A nanobody against a Geomicrobium transcription regulator

The starting design is a nanobody that sits across a helix and a neighbouring strand of a transcription regulator from an unclassified Geomicrobium. The structures and binding effects described here are a prediction model's presumably reasonable guesses, and none has been measured.

Target sequence: MDQRYGRLTRQELLREVTTLTERARKAEQKGMLSEFEVYERKKTIAQSYLLDRKQYEPGKRYEIQGEDQGSLLISYMNGVFAWGYRDGETDLTAIPISLLKRHAT

Starting nanobody: QVQLVESGGGLVQAGGSLRLSCAASGITGSIYSMGWYRQAPGKERELVAGIRWSDGYTYYADSVKGRFTISRDNAKNTVYLQMNSLKPEDTAVYYCAALLFDYSGRHYWGQGTQVTVSS

Computed backbone of the complex, before any changes:
Amino acid sequence: MDQRYGRLTRQELLREVTTLTERARKAEQKGMLSEFEVYERKKTIAQSYLLDRKQYEPGKRYEIQGEDQGSLLISYMNGVFAWGYRDGETDLTAIPISLLKRHAT
Amino acid sequence: QVQLVESGGGLVQAGGSLRLSCAASGITGSIYSMGWYRQAPGKERELVAGIRWSDGYTYYADSVKGRFTISRDNAKNTVYLQMNSLKPEDTAVYYCAALLFDYSGRHYWGQGTQVTVSS
Repeated sequence: MDQRYGRLTRQELLREVTTLTERARKAEQKGMLSEFEVYERKKTIAQSYLLDRKQYEPGKRYEIQGEDQGSLLISYMNGVFAWGYRDGETDLTAIPISLLKRHAT
Repeated sequence: QVQLVESGGGLVQAGGSLRLSCAASGITGSIYSMGWYRQAPGKERELVAGIRWSDGYTYYADSVKGRFTISRDNAKNTVYLQMNSLKPEDTAVYYCAALLFDYSGRHYWGQGTQVTVSS
């Protein structure tokens, strides 16, 4: 896990997200698509550290960002990852909270 | 144990088509992306096409844009690569790849499937 983001200030995190966004854009433009994926994954994790993870509560259901992605029923939190069950699934999965909508449904 | 199982490779004449499939199992975290890489003899492995799992955003190597289409079945954790207008330079071993939100931060790989395009 990229736990070093937990030690950064909000300003440092915002700069990191900005840096990763620019690196991802440049990598994609240059056709360096493997690097693009790595930077984008790191950005998604860093964005989760900018959110208030206390707003993501066990026992509550949150829609997943994107079209037709369903929702997650949270069982527990581990850092910035919400662990739970997607609609109709019996396997436990982890989703970084930047990929969840803010309000429980 | 994460497992990626590819199928659909084979021998085809230039101008022909093939469809590759890859099913993922044993995933304990969430998928960031799945996609296809290829490696021809004497060359570095290169990303051919990928799809971001959160929103379905697709991206392609310039050499295959307009000829290859990646798609997915979210419910089955499966990706497909439709390869049209195949050229001899598309000859390679094609690998399914997954990048997960897990401790490794590295791609997981299938065993690969040979695609051979004859002229």

Numbering runs sequentially along each chain rather than following an antibody scheme. The nanobody's Y32, S33, Y59, L99 and H107 gather around the target's helical E37, while its R52 forms a salt bridge with the target's E40. CDR3 lies against the target's R41, CDR1 pairs with the strand at the target's A94, and the framework meets the target's L33 and S34. Every mutation is in the nanobody, and each candidate is built on and compared with the reference, the best design so far.

The first candidate changes F to Y at position 101 in CDR3, where the phenylalanine packs against the target's R41, T44, I45, F81, P96 and L99. Predicted affinity is higher, and this becomes the reference. The tyrosine keeps that packing, apart from F81, and adds a hydrogen bond to T44. A hydroxyl probably suits this largely greasy site because a polar partner lies within reach.

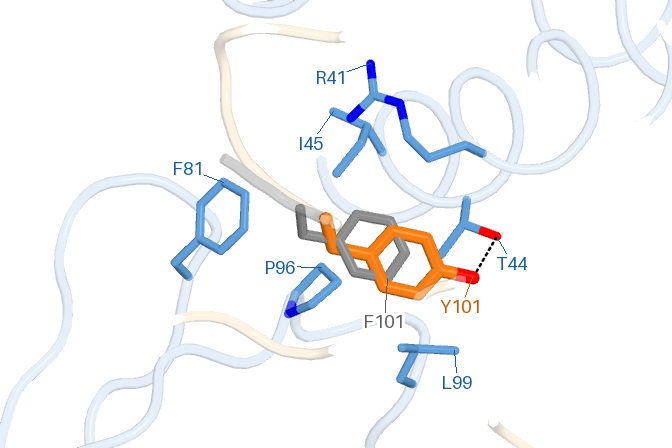
F to Y at position 101 near the target's R41, T44, I45 and P96, with the old side chain gray, the new one orange and target residues blue. In every panel, a dashed line is a polar contact in that particular model; the text counts only contacts that most of the models share.

Next comes S to Q at position 30 in CDR1. The serine hydrogen bonds to the backbone of the target's A94, in part through its own main chain. The mutation raises predicted affinity and is carried forward. Glutamine preserves the main-chain pairing, hydrogen bonds to the target's Q69 and R86, and packs on its I95 and L99. Its length seems to let it cross a hydrophobic patch and reach polar groups beyond.

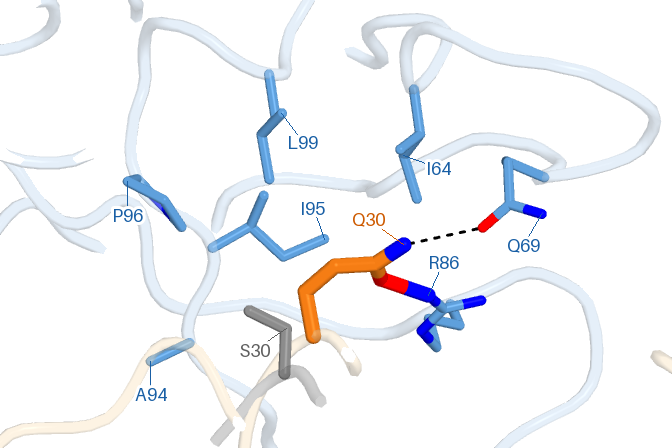
S to Q at position 30, with the target's Q69, R86, A94, I95 and L99.

One candidate combines S to Y at position 33, W to Y at position 53 and D to A at position 102. S33 hydrogen bonds to the target's E37, while W53 and D102 make backbone hydrogen bonds to its Q69 and R41, respectively. Predicted affinity is far lower, and the reference stands. The model cannot place this nanobody with confidence, so there are no new contacts to read and no single mutation to blame.

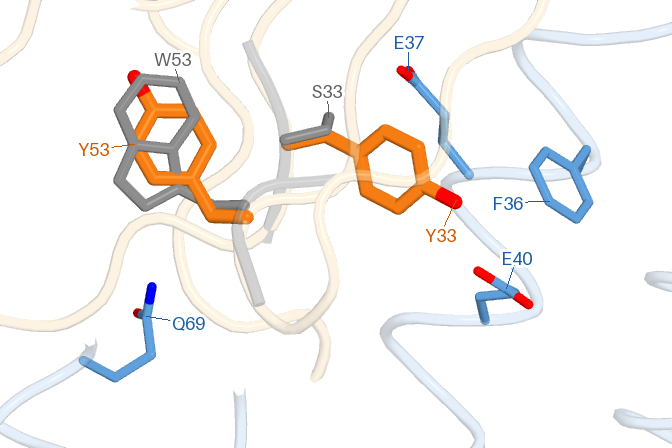
S to Y at position 33 and W to Y at position 53, laid onto the reference's pose near the target's E37, E40 and Q69.

At position 32 in CDR1, Y becomes H. The tyrosine packs on the target's E37 and E40 and hydrogen bonds to E40. This lowers predicted affinity sharply and is not kept. Histidine packs on E37 and R41 but loses E40 altogether, which suggests that the tyrosine's reach and hydroxyl matter on this acidic face.

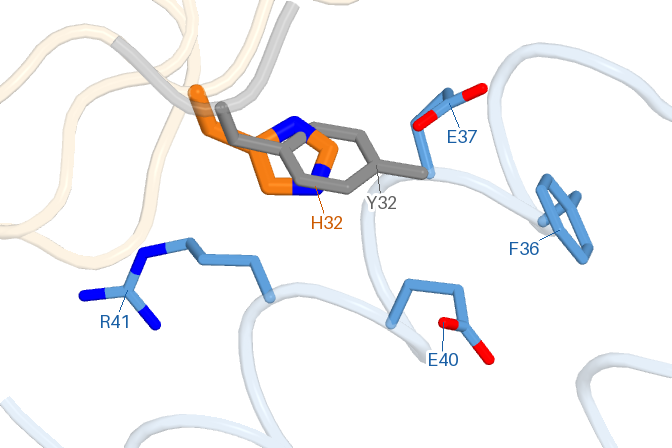
Y to H at position 32, with the target's E37, E40 and R41.

I to V at position 27 shortens a CDR1 side chain that only grazes the target's T93. Predicted affinity is essentially unchanged, so the isoleucine stays. Valine brushes T93 just as lightly, as befits a position at the margin of the interface.

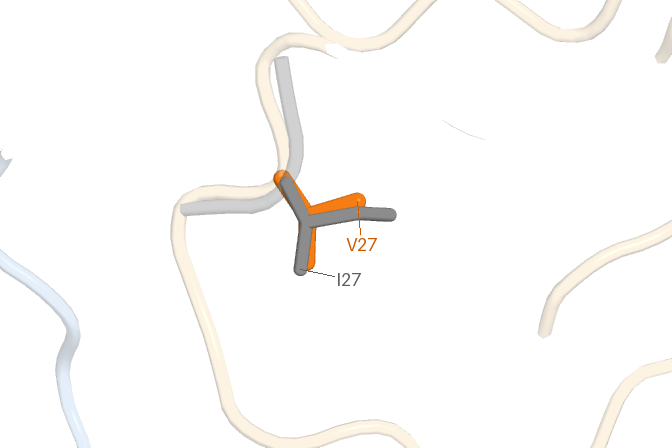
I to V at position 27, with no target residue close enough to draw.

In CDR3, L to Y at position 100 replaces a residue that hydrogen bonds to the target's R41 through the backbone. The candidate's predicted affinity is much lower, and it is set aside. Tyrosine hardly meets R41, and distant contacts go too, including the main-chain pairing of the nanobody's T28 with the target's A94 and the packing of its Y37 on the target's S34. The bulky ring may disturb how the loops sit together.

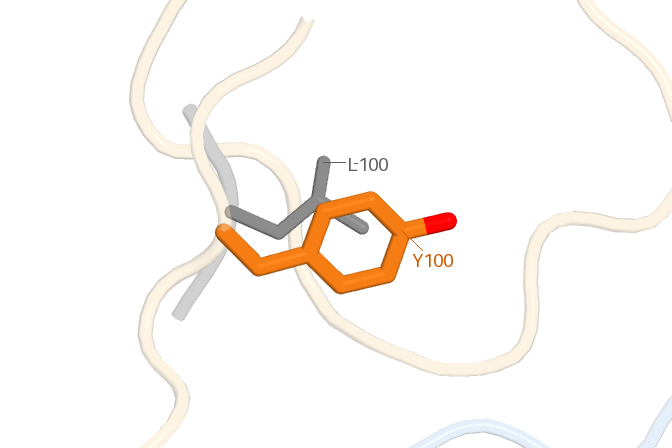
L to Y at position 100, with no target residue near enough to show.

Another candidate carries G to Y at position 29, Y to P at position 103 and H to R at position 107. G29 makes a backbone hydrogen bond to the target's T93, Y103 packs on its F81, and H107 hydrogen bonds to its E37. Together they give higher predicted affinity, and all three enter the reference.

Y29 now packs on the target's F81, W83 and A94, while P103 only skims D2 and R41. R107 forms a salt bridge with E37, packs on S34 and hydrogen bonds to the S34 backbone. An aromatic ring on an aromatic patch and a positive charge beside a glutamate are both plausible gains, but their shares cannot be separated.

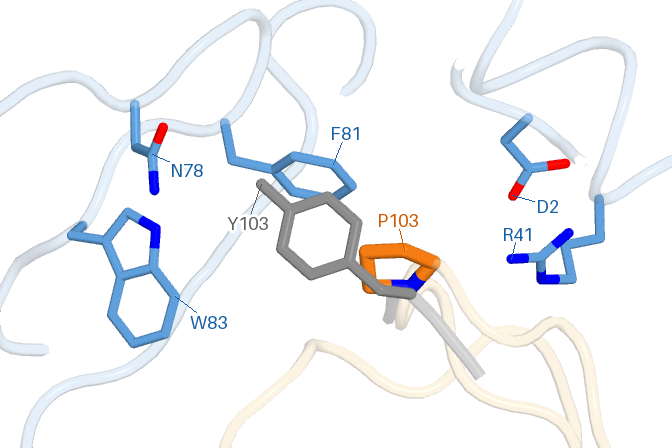
Y to P at position 103, with the target's D2, R41, F81 and W83.

Q to Y at position 30 is then tried with S to H at position 33 and G to E at position 105. Q30 hydrogen bonds to the target's Q69, R86 and A94 and packs on I95, S33 bonds to E37, and G105 is scarcely in contact with R41. Predicted affinity comes out lower, and none is retained. Y30 adds packing on the target's I64 and L99 but loses the hydrogen bond to R86. H33 rests on E37 and bonds to E40 instead, and E105 packs on R41. The lost polar contacts may outweigh the extra packing, though the cause is not isolated.

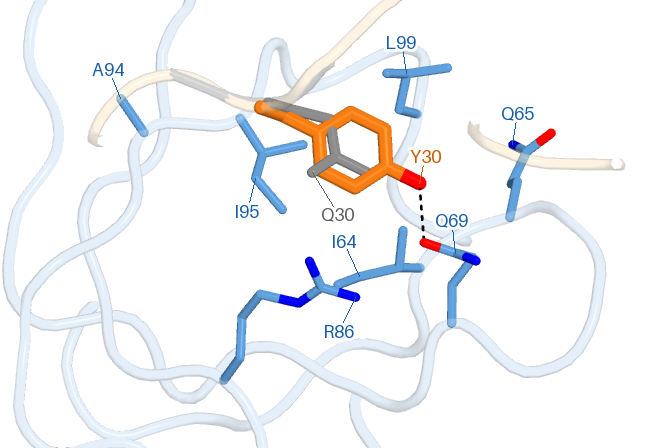
Q to Y at position 30, with the target's I64, Q69, R86, I95 and L99.

With T to L at position 28, the residue replaced packs on the target's W83 and pairs with A94 backbone to backbone. There is no appreciable change in predicted affinity, and the reference keeps its threonine. Leucine gives up the W83 contact but holds the pairing, so the main chain seems to count for more here than the side chain.

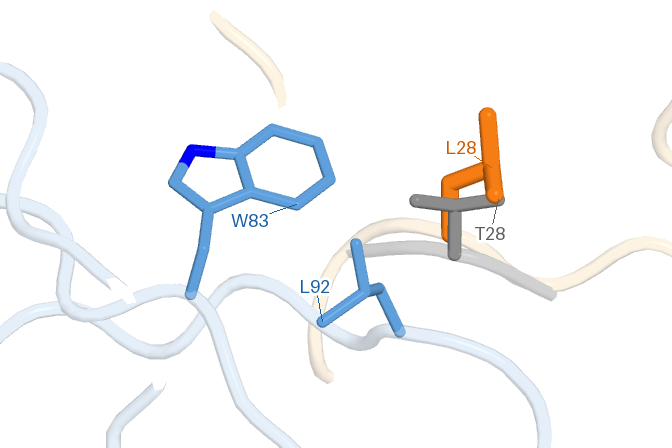
T to L at position 28, with the target's W83 and L92.

The following candidate has Q to N at position 30, S to Y at position 33 and Y to W at position 59. Q30 bridges the target's Q69 and R86, S33 hydrogen bonds to E37, and Y59 packs on L33, F36 and E37 while also bonding to E37. The result is lower predicted affinity, leaving the reference in place.

The shorter N30 holds R86 but no longer reaches Q69. Y33 and W59 both keep a hydrogen bond to E37, but elsewhere Y101 loses its bond to the target's T44. Shorter reach or crowding around E37 could be responsible. Since this candidate does dock, Y33 does not by itself rule out a pose.

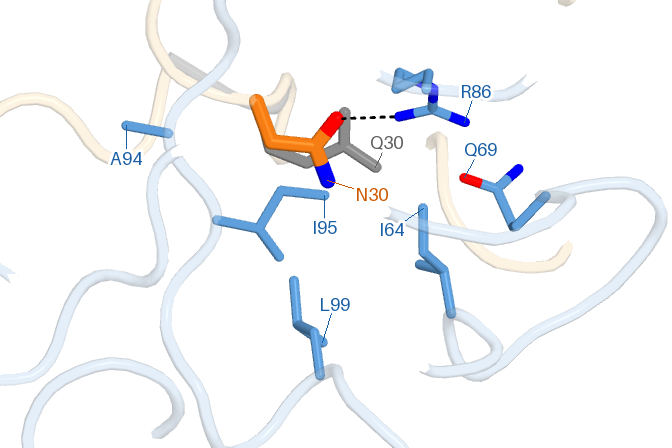
Q to N at position 30, with the target's Q69, R86, A94 and I95.

In CDR2, R to L at position 52 comes with W to Y at position 53 and Y to F at position 59. R52 makes the salt bridge with the target's E40, W53 has its backbone bond to Q69, and Y59 lies on L33, F36 and E37, hydrogen bonding to E37. Predicted affinity drops, and the set is discarded. L52 finds no lasting partner, F59 loses the E37 hydrogen bond and the F36 packing, and Y53 preserves the backbone bond. Removing polar partners from the two glutamates is the likeliest cost, although the mutations are only tested together.

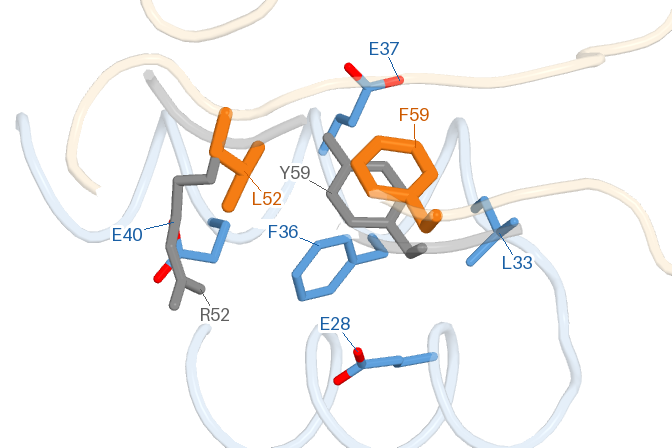
Y to F at position 59 and R to L at position 52, with the target's L33, F36, E37 and E40.

S to Q at position 54 alters a residue whose main chain pairs with that of the target's E67. Predicted affinity stays about level, and serine remains. Glutamine keeps the pairing, bonds to the backbone of the target's Q65 and packs on its Q69 and L99. The contacts do not explain why these additions bring nothing.

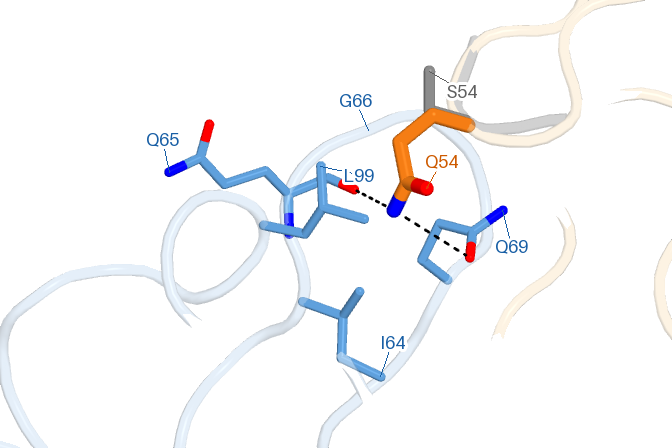
S to Q at position 54, with the target's Q65, Q69 and L99.

Nearby, G to L at position 56 adds a side chain where glycine has no consistent target contact. This leaves predicted affinity much the same and is not adopted. Leucine leans on the target's E67, a charged loop residue that probably offers little hydrophobic surface to bury.

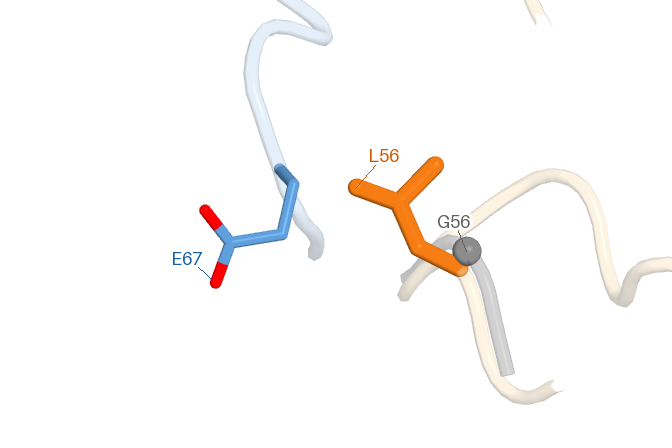
G to L at position 56, with the target's E67.

P to A at position 103 removes a ring that lightly brushes the target's D2 and R41. The candidate is about equal to the reference in predicted affinity, so proline stays. Alanine only grazes R41, suggesting that the proline ring itself contributes little.

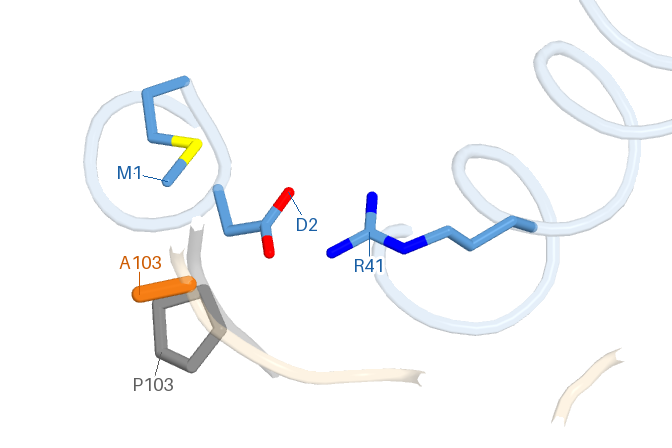
P to A at position 103, with the target's M1, D2 and R41.

L to V at position 100 revisits the residue with a backbone hydrogen bond to the target's R41. Predicted affinity hardly moves, and leucine is retained. Valine, like tyrosine before it, loses that bond and makes only faint contact with R41. The bond therefore looks dispensable, and bulk is the better explanation for tyrosine's predicted penalty.

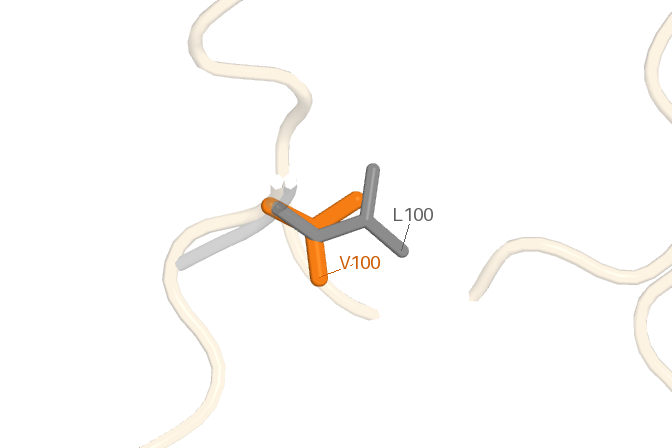
L to V at position 100, with no target residue close enough to appear.

Y to E at position 29 is combined with Y to I at position 32 and R to K at position 107. Y29 covers the target's F81, W83 and A94, Y32 lies along E37, E40 and R41 with a hydrogen bond to E40, and R107 engages S34 and E37. Predicted affinity falls steeply, and the reference is unchanged. No reliable binding arrangement emerges. Losing both tyrosines is a plausible cause, given the earlier result at position 32, but the individual effects are unknown.

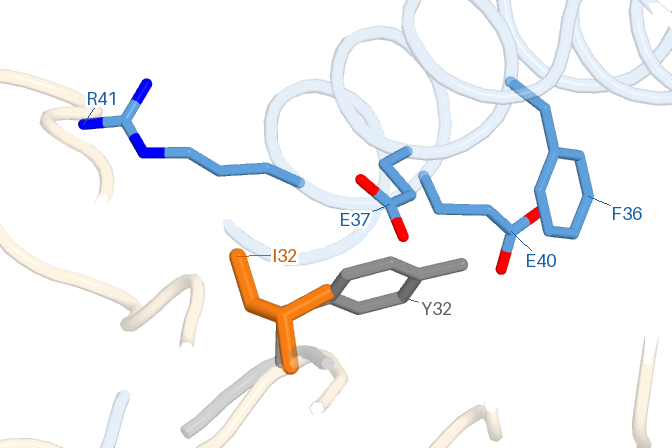
Y to I at position 32, with the target's E37, E40 and R41.

The best design overall carries F to Y at position 101, S to Q at position 30, G to Y at position 29, Y to P at position 103 and H to R at position 107. Its predicted affinity is far higher than the starting design's, and its interface is modelled with confidence.

Final nanobody: QVQLVESGGGLVQAGGSLRLSCAASGITYQIYSMGWYRQAPGKERELVAGIRWSDGYTYYADSVKGRFTISRDNAKNTVYLQMNSLKPEDTAVYYCAALLYDPSGRRYWGQGTQVTVSS

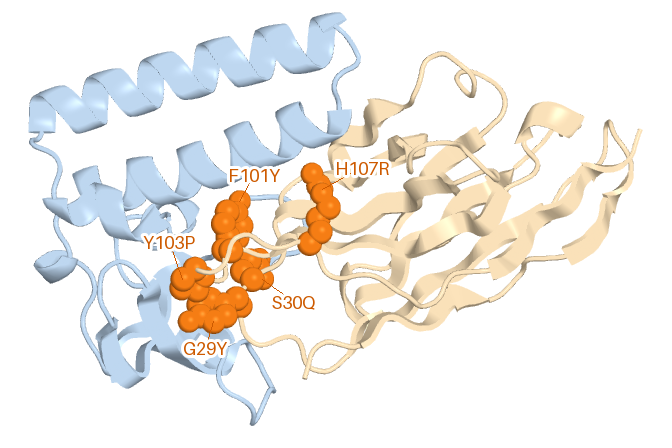
The final complex, with the target pale blue, the nanobody pale orange and the side chains that differ from the start as orange spheres.

The predictions favor a binder that meets the target's E37 and E40 with hydrogen bond donors and positive charge. Tyrosine at nanobody position 32 has the clearest support, while S33, R52, Y59 and R107 fit the same picture but are only tested in combinations. The site formed by the target's R41, T44, I45, P96 and L99 favors tyrosine at position 101, whose ring packs while its hydroxyl can reach T44. Along the strand, the predictions favor keeping CDR1's main-chain pairing with the target's A94, with a long polar glutamine at position 30 to reach Q69 and R86 and, less certainly, an aromatic at position 29 over F81 and W83.

They disfavor a shorter side chain at position 32, a bulky aromatic at position 100, and combinations that strip polar partners from the glutamates or crowd position 33. The single mutations tried at positions 27, 28, 54, 56 and 103 make little predicted difference, even where they add contacts.